Editing a minibinder against a HEAT repeat protein

The target is a HEAT repeat domain-containing protein from Sphingobacteriaceae, possibly a single domain of it. Its binding site spans several helices and loops, mixing positively charged side chains with aromatic and small nonpolar ones.

Target sequence: MLTQSELIKHISGTIGKARVLSLTQLMREHKFPLPELIDVTFHSDKNIAFRASWLLENLLIADTEHYCDDLPYLLQRFPEVNYPSSQRHFANIMIRLTGSKALASIKAMLAEQNLEPIVEKLFDWLIDPQILVAVKASSAEALLNMSNRYDWIADELANQMEFLMRDGTTAIQARGKMILNKLNSRKIK

Starting minibinder, 66 residues: MDEEFEEYLDYAEDDIPDYYGAKGLKELKEAFEYVKKNPKDFGAKIDDPEDFFKKLFRFLRKRRKR

Predicted starting complex, target first:
Amino acid sequence: MLTQSELIKHISGTIGKARVLSLTQLMREHKFPLPELIDVTFHSDKNIAFRASWLLENLLIADTEHYCDDLPYLLQRFPEVNYPSSQRHFANIMIRLTGSKALASIKAMLAEQNLEPIVEKLFDWLIDPQILVAVKASSAEALLNMSNRYDWIADELANQMEFLMRDGTTAIQARGKMILNKLNSRKIK
Amino acid sequence: MDEEFEEYLDYAEDDIPDYYGAKGLKELKEAFEYVKKNPKDFGAKIDDPEDFFKKLFRFLRKRRKR
């Protein structure tokens, strides 16, 4: 059985994409506890944390429903995420969970959760000039997905995207335009 | 260092879609090769891939303005 200590040893050195795929397969086969992987994303060694976050996103993308009972723990820990690569991966996970294509079991689980602390954290990332463009892009998309649940998100997100686009990179310009168009479409009945 | 650079490039190709589009990924790969050959020019310690990409982006902007 793969233990958390053994996982940490496996990701103490460089792993690359092929190793990410083989480790996620191994974790699925041995039913490695998702909460233990989530905990490693908070490891004090940033490279271990980054590799754990890389594994976490790949694992959940492969089989989101299997881990549905563990996702409330991920949501509970979301506001604690501060490492740059972890921020992007956790935001990407939120995009997947809140998207229109999410499975009914995931939607039902999310309906039982208070997601406001996560919404607040995503806006904190969007506002903070020190936060990386890729994190801001993913945060904005997650917020767009959640705007149906919390009515106040749409206006605040639109304001922040317009602000960011004034001096933003090509990536934030493209993502912001897409988001503003989708928000405007919802206002048009 | 070279090993970490290769991990980060591998990560960028799979897990950071199109910060810069197809042209940007090509520029990122070229910048990787330059930094591998001239590590003193880049300077900073690398301990998170997203921080690495932020620093590399600033480096690329500096080169374009010359």

Every structure and every effect on binding described here comes from computation, not experiment. Each variant is compared with the working design, the best so far, and its edits carry forward only if predicted binding improves.

The first edit is D48E. Binder D48, in a loop, rests against target P84 and S85 and hydrogen-bonds to the serine's backbone and side chain. In silico, affinity declines relative to the working design. The variant cannot be placed reliably on the target. Since the charge is unchanged, glutamate's extra length probably spoils the fit.

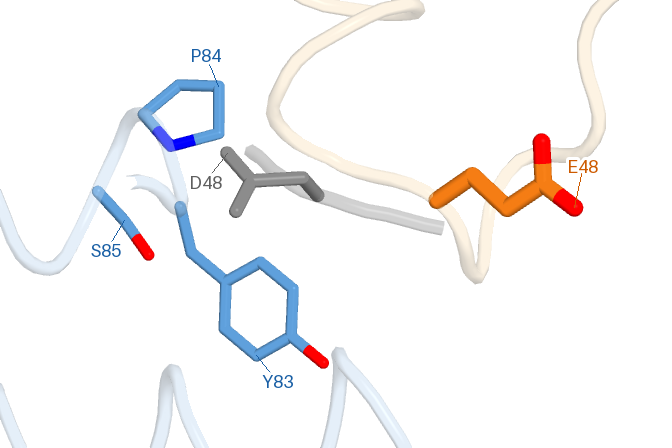
D48E laid onto the earlier pose, with the old side chain gray, the new one orange, and target Y83, P84 and S85 blue. Dashes in these pictures mark polar contacts in a single prediction; the discussion ignores those that don't recur across predictions.

P49M replaces a proline in binder helix 4 that lies against target F50 and S85. Predicted affinity goes down. No dependable bound arrangement emerges, suggesting that the compact, rigid ring suits this spot.

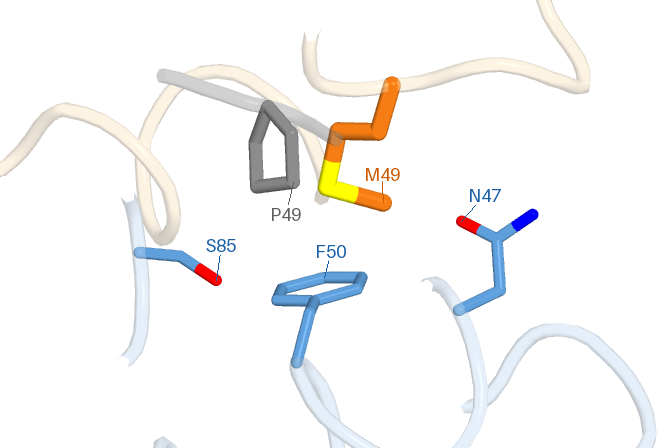
P49M laid onto the earlier pose, near target N47, F50 and S85.

I16M alters a residue in binder helix 2 with no consistent target contact. What it does, in the model, is leave binding about as it was. Methionine makes no lasting contact either, which likely explains the indifference, and I16 stays.

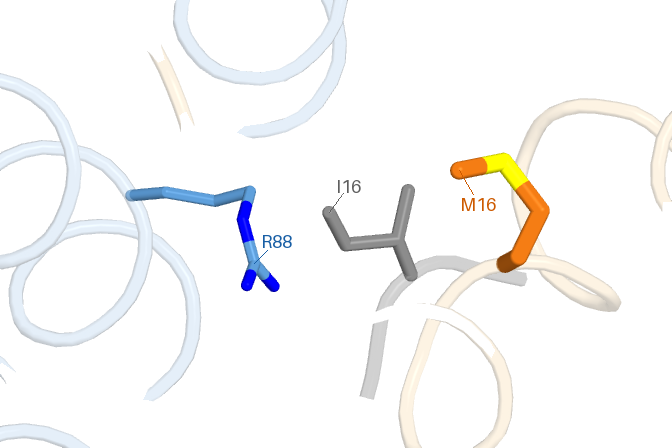
I16M with target R88.

Y11Q removes a tyrosine in binder helix 1 that nestles against target F50, W54 and H89 and hydrogen-bonds to R88 and H89. Relative to the working design, the variant is predicted to be a poorer binder. Its placement is uncertain; glutamine presumably cannot replace a broad ring among aromatic neighbors.

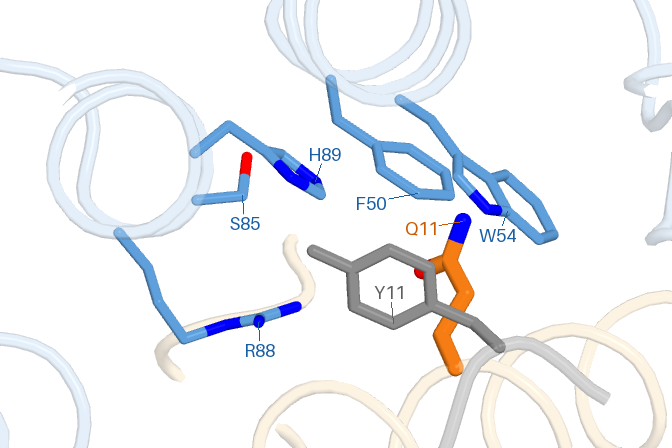
Y11Q laid onto the earlier pose, among target F50, W54, R88 and H89.

D15W changes a binder loop residue that only grazes target W54, R88 and H89. With this edit, the target is expected to be held more tightly. The tryptophan lies against target R88 and A134, while binder Y19 gains contacts with target I172 and R175 and a backbone hydrogen bond to T169. Although binder D10 loses contact with target G16, the large ring seems to fill unused space and settle the neighboring helix. D15W joins the working design.

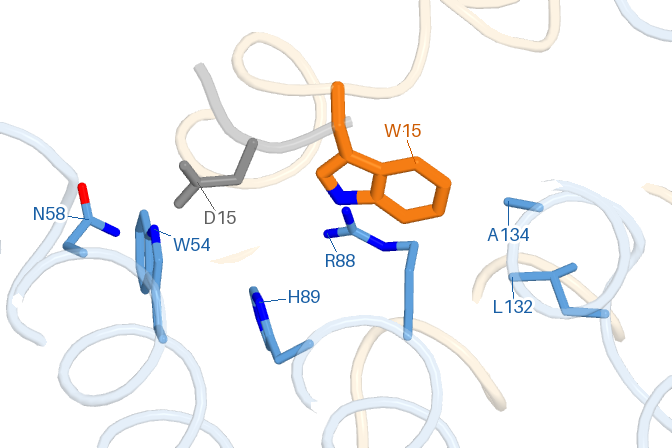
D15W among target W54, R88, H89 and A134.

Y20L edits binder helix 2, where the tyrosine brushes target L132, V133, A134 and T169. Computed affinity declines. Leucine finds no stable contact, and binder Y19 loses its newly gained interactions, so Y20 may help position its neighbor.

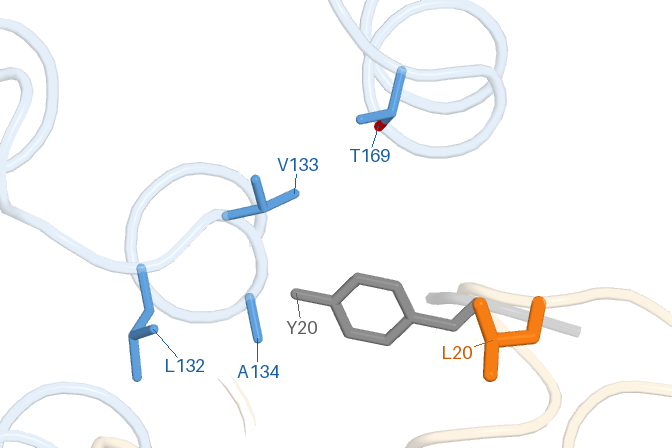
Y20L near target L132, V133, A134 and T169.

Y19R replaces that neighbor, which contacts target A134, A137, I172 and R175 and hydrogen-bonds to S138 and, through its backbone, T169. Predicted affinity goes down. No reliable complex emerges. Arginine plausibly fits the small nonpolar residues poorly and is repelled by target R175.

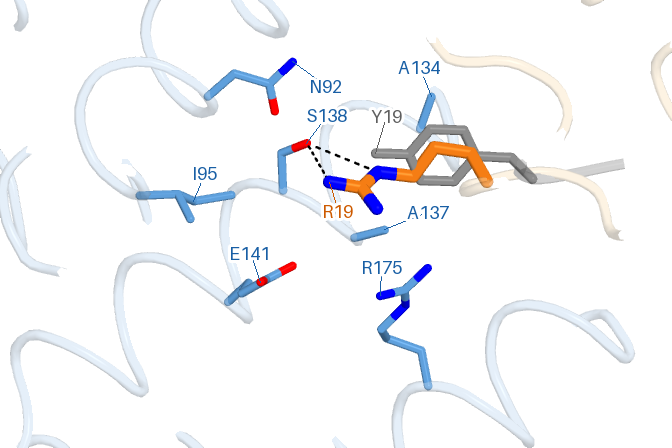
Y19R near target A134, A137, S138 and R175.

E50Q neutralizes a glutamate in binder helix 4 that touches target P84, S85 and L132 and forms a salt bridge with R88. Its modelled effect is to reduce binding. Glutamine keeps the local packing but loses the bridge, and contacts from binder Y19 to target I172 and binder D51 to target P84 disappear. The negative charge therefore appears to matter.

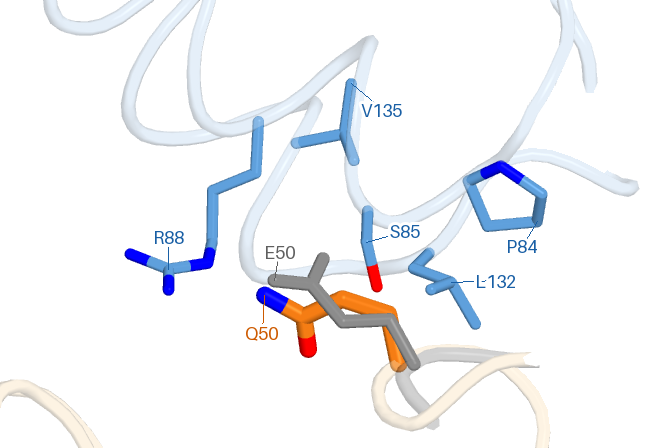
E50Q beside target P84, S85, R88 and L132.

D10T replaces an aspartate in binder helix 1 that hydrogen-bonds to the backbone of target K17. Relative to the working design, the variant is a roughly equivalent binder by prediction. Threonine only skims K17, suggesting that the hydrogen bond contributes little.

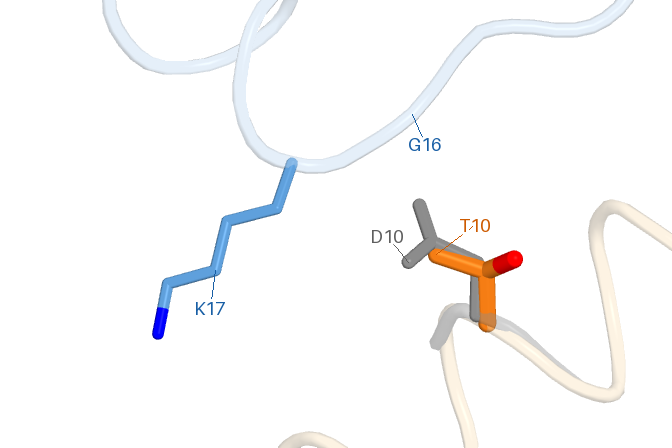
D10T beside target G16 and K17.

D10S exchanges the same aspartate, with its bond to target K17, for serine. Should it be adopted, the target is expected to be held about equally tightly. Serine makes only glancing contact with target G16 and K17. The position seems tolerant of small polar residues, and D10 remains.

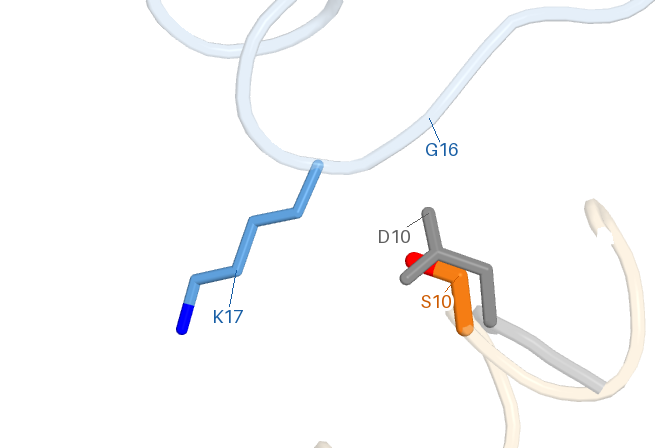
D10S beside target G16 and K17.

P49E returns to the binder proline resting on target F50 and S85. In silico, affinity falls below that of the working design. As with methionine, the binding mode is unresolved. Losing proline's shape is the likely common cause, since neutral and charged replacements both suffer.

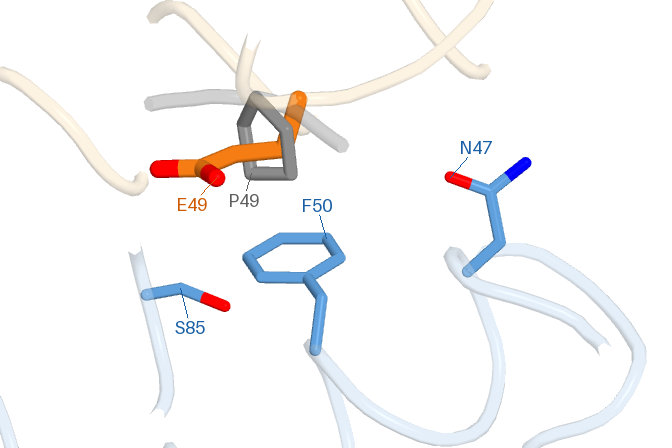
P49E near target N47, F50 and S85.

D47E lengthens a binder loop residue that touches target K46. Predicted affinity goes up. Glutamate keeps that contact and adds a salt bridge to K46 and a backbone-to-backbone hydrogen bond with target N47, though binder E50 loses contact with target L132. The extra reach, unhelpful at binder position 48, probably brings the charges together here. D47E is carried forward.

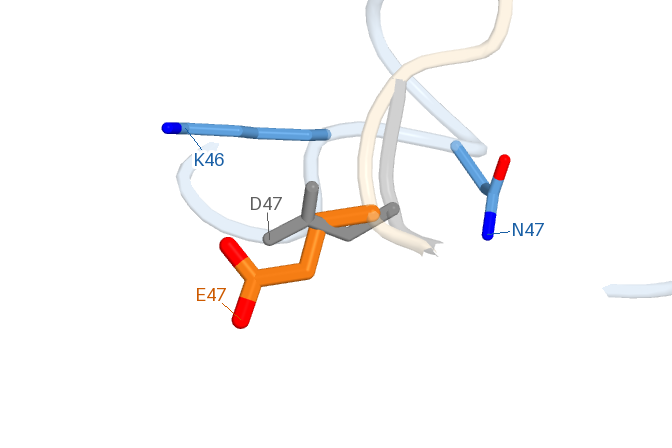
D47E beside target K46 and N47.

K54Y replaces a lysine in binder helix 4 that lies along target L132 and hydrogen-bonds to the backbone of Q130. What it does, by computation, is reduce binding. Tyrosine still touches L132 but loses the bond, and binder E47, P49 and D51 each lose some packing. Lysine's flexible reach to the target backbone may steady this region.

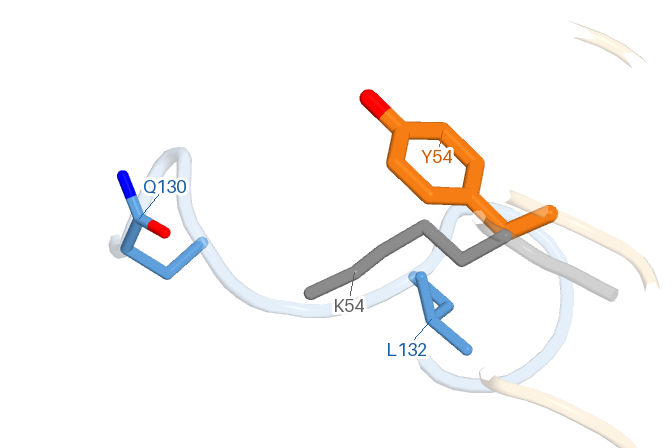
K54Y beside target Q130 and L132.

The next variant combines E4Q and E50D. Binder E4, in helix 1, scarcely reaches target T14 and N47, while binder E50 contacts target P84 and S85 and pairs with R88. Relative to the working design, this is predicted to be a better binder. Binder Q4 hydrogen-bonds to target N47 as binder Y8 gives up its own bond there. The shorter D50 keeps the salt bridge and contact with P84 and S85, but loses packing against R88 and a backbone hydrogen bond to S85. Both edits are kept, and neither can be credited alone.

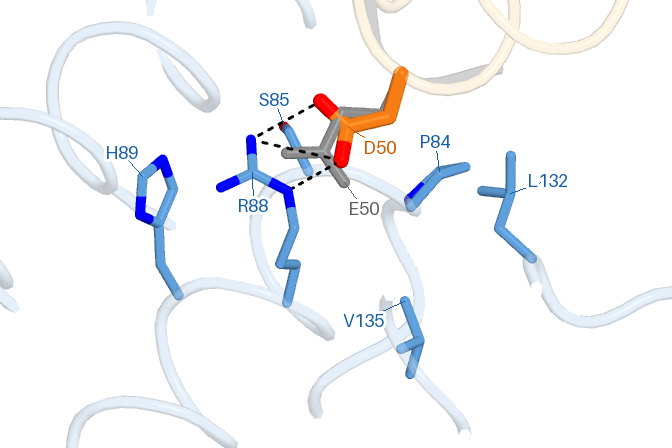
E50D near target P84, S85 and R88.

Y11D puts an acid in place of the binder tyrosine that sits against target F50, W54 and H89 and hydrogen-bonds to R88 and H89. Should it be adopted, the target is expected to be held far more weakly. Aspartate still touches F50 and W54 and forms a salt bridge with R88, but loses H89. Together with Y11Q, this suggests that polar interactions cannot make up for the ring.

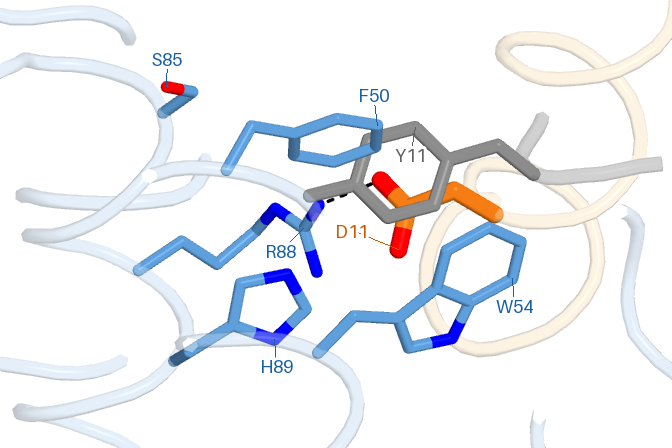
Y11D among target F50, W54, R88 and H89.

E7K reverses a charge in binder helix 1. The glutamate contacts target T14, I15 and F50, hydrogen-bonds to the I15 backbone and forms a salt bridge with R51. In silico, affinity declines sharply. The variant has no trustworthy bound position; lysine would likely repel R51, and its side chain cannot accept the hydrogen bond.

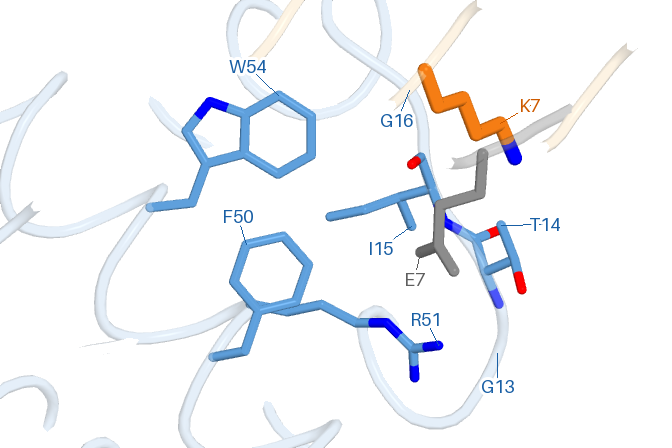
E7K near target T14, I15, F50 and R51.

W15L shrinks the binder tryptophan lying against target R88 and A134. Predicted affinity goes down steeply. Leucine keeps R88 but misses A134, and the binder shifts, with helix 1 gaining hydrogen bonds but losing packing against target I15, G16 and K17. Since aspartate and leucine both fall short, tryptophan's broad, flat ring seems to matter more than hydrophobicity alone.

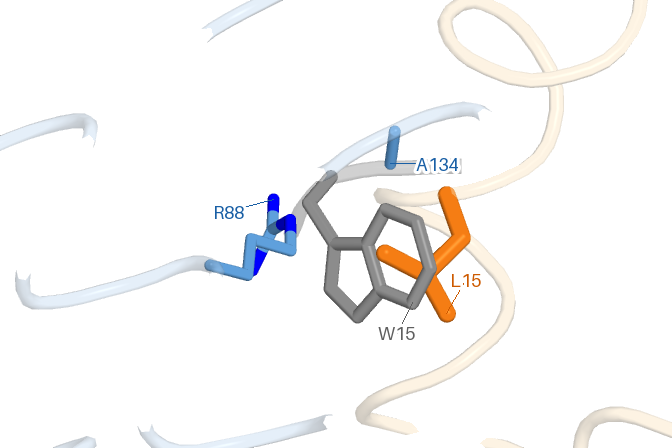
W15L beside target R88 and A134.

The best design overall carries E4Q, D15W, D47E and E50D. It is predicted to bind far better than the start, with a confidently modelled interface.

Final sequence: MDEQFEEYLDYAEDWIPDYYGAKGLKELKEAFEYVKKNPKDFGAKIEDPDDFFKKLFRFLRKRRKR

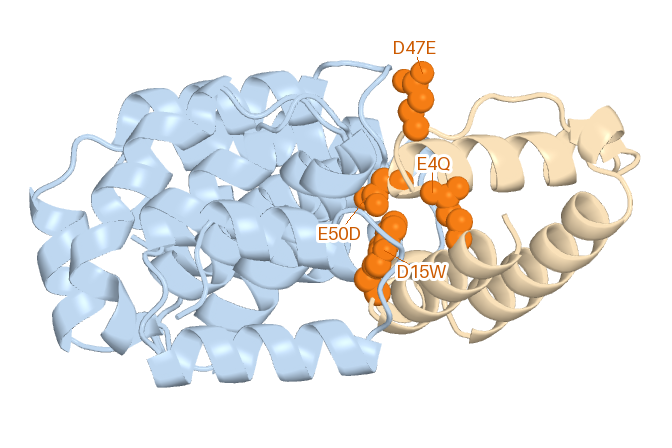
The final complex, with the target pale blue, the binder pale orange, and side chains that differ from the start as orange spheres.

For this target, the predictions favor a binder with an aromatic center: Y11 against target F50, W54 and H89, W15 across target R88 and A134, and Y19 against target A134, A137 and R175, apparently supported by binder Y20. Around it they favor acids at binder positions 7, 47 and 50, paired with target R51, K46 and R88 respectively. Length needs matching to each spot, with glutamate at binder position 47 and aspartate at 48; D50 is favored in combination with Q4.

The predictions also favor keeping binder P49 against target F50 and binder K54 within reach of target Q130, while binder positions 10 and 16 tolerate the modest edits tried. They argue against trading the central rings for polar or aliphatic side chains, neutralizing binder position 50, or placing a positive charge opposite target R51.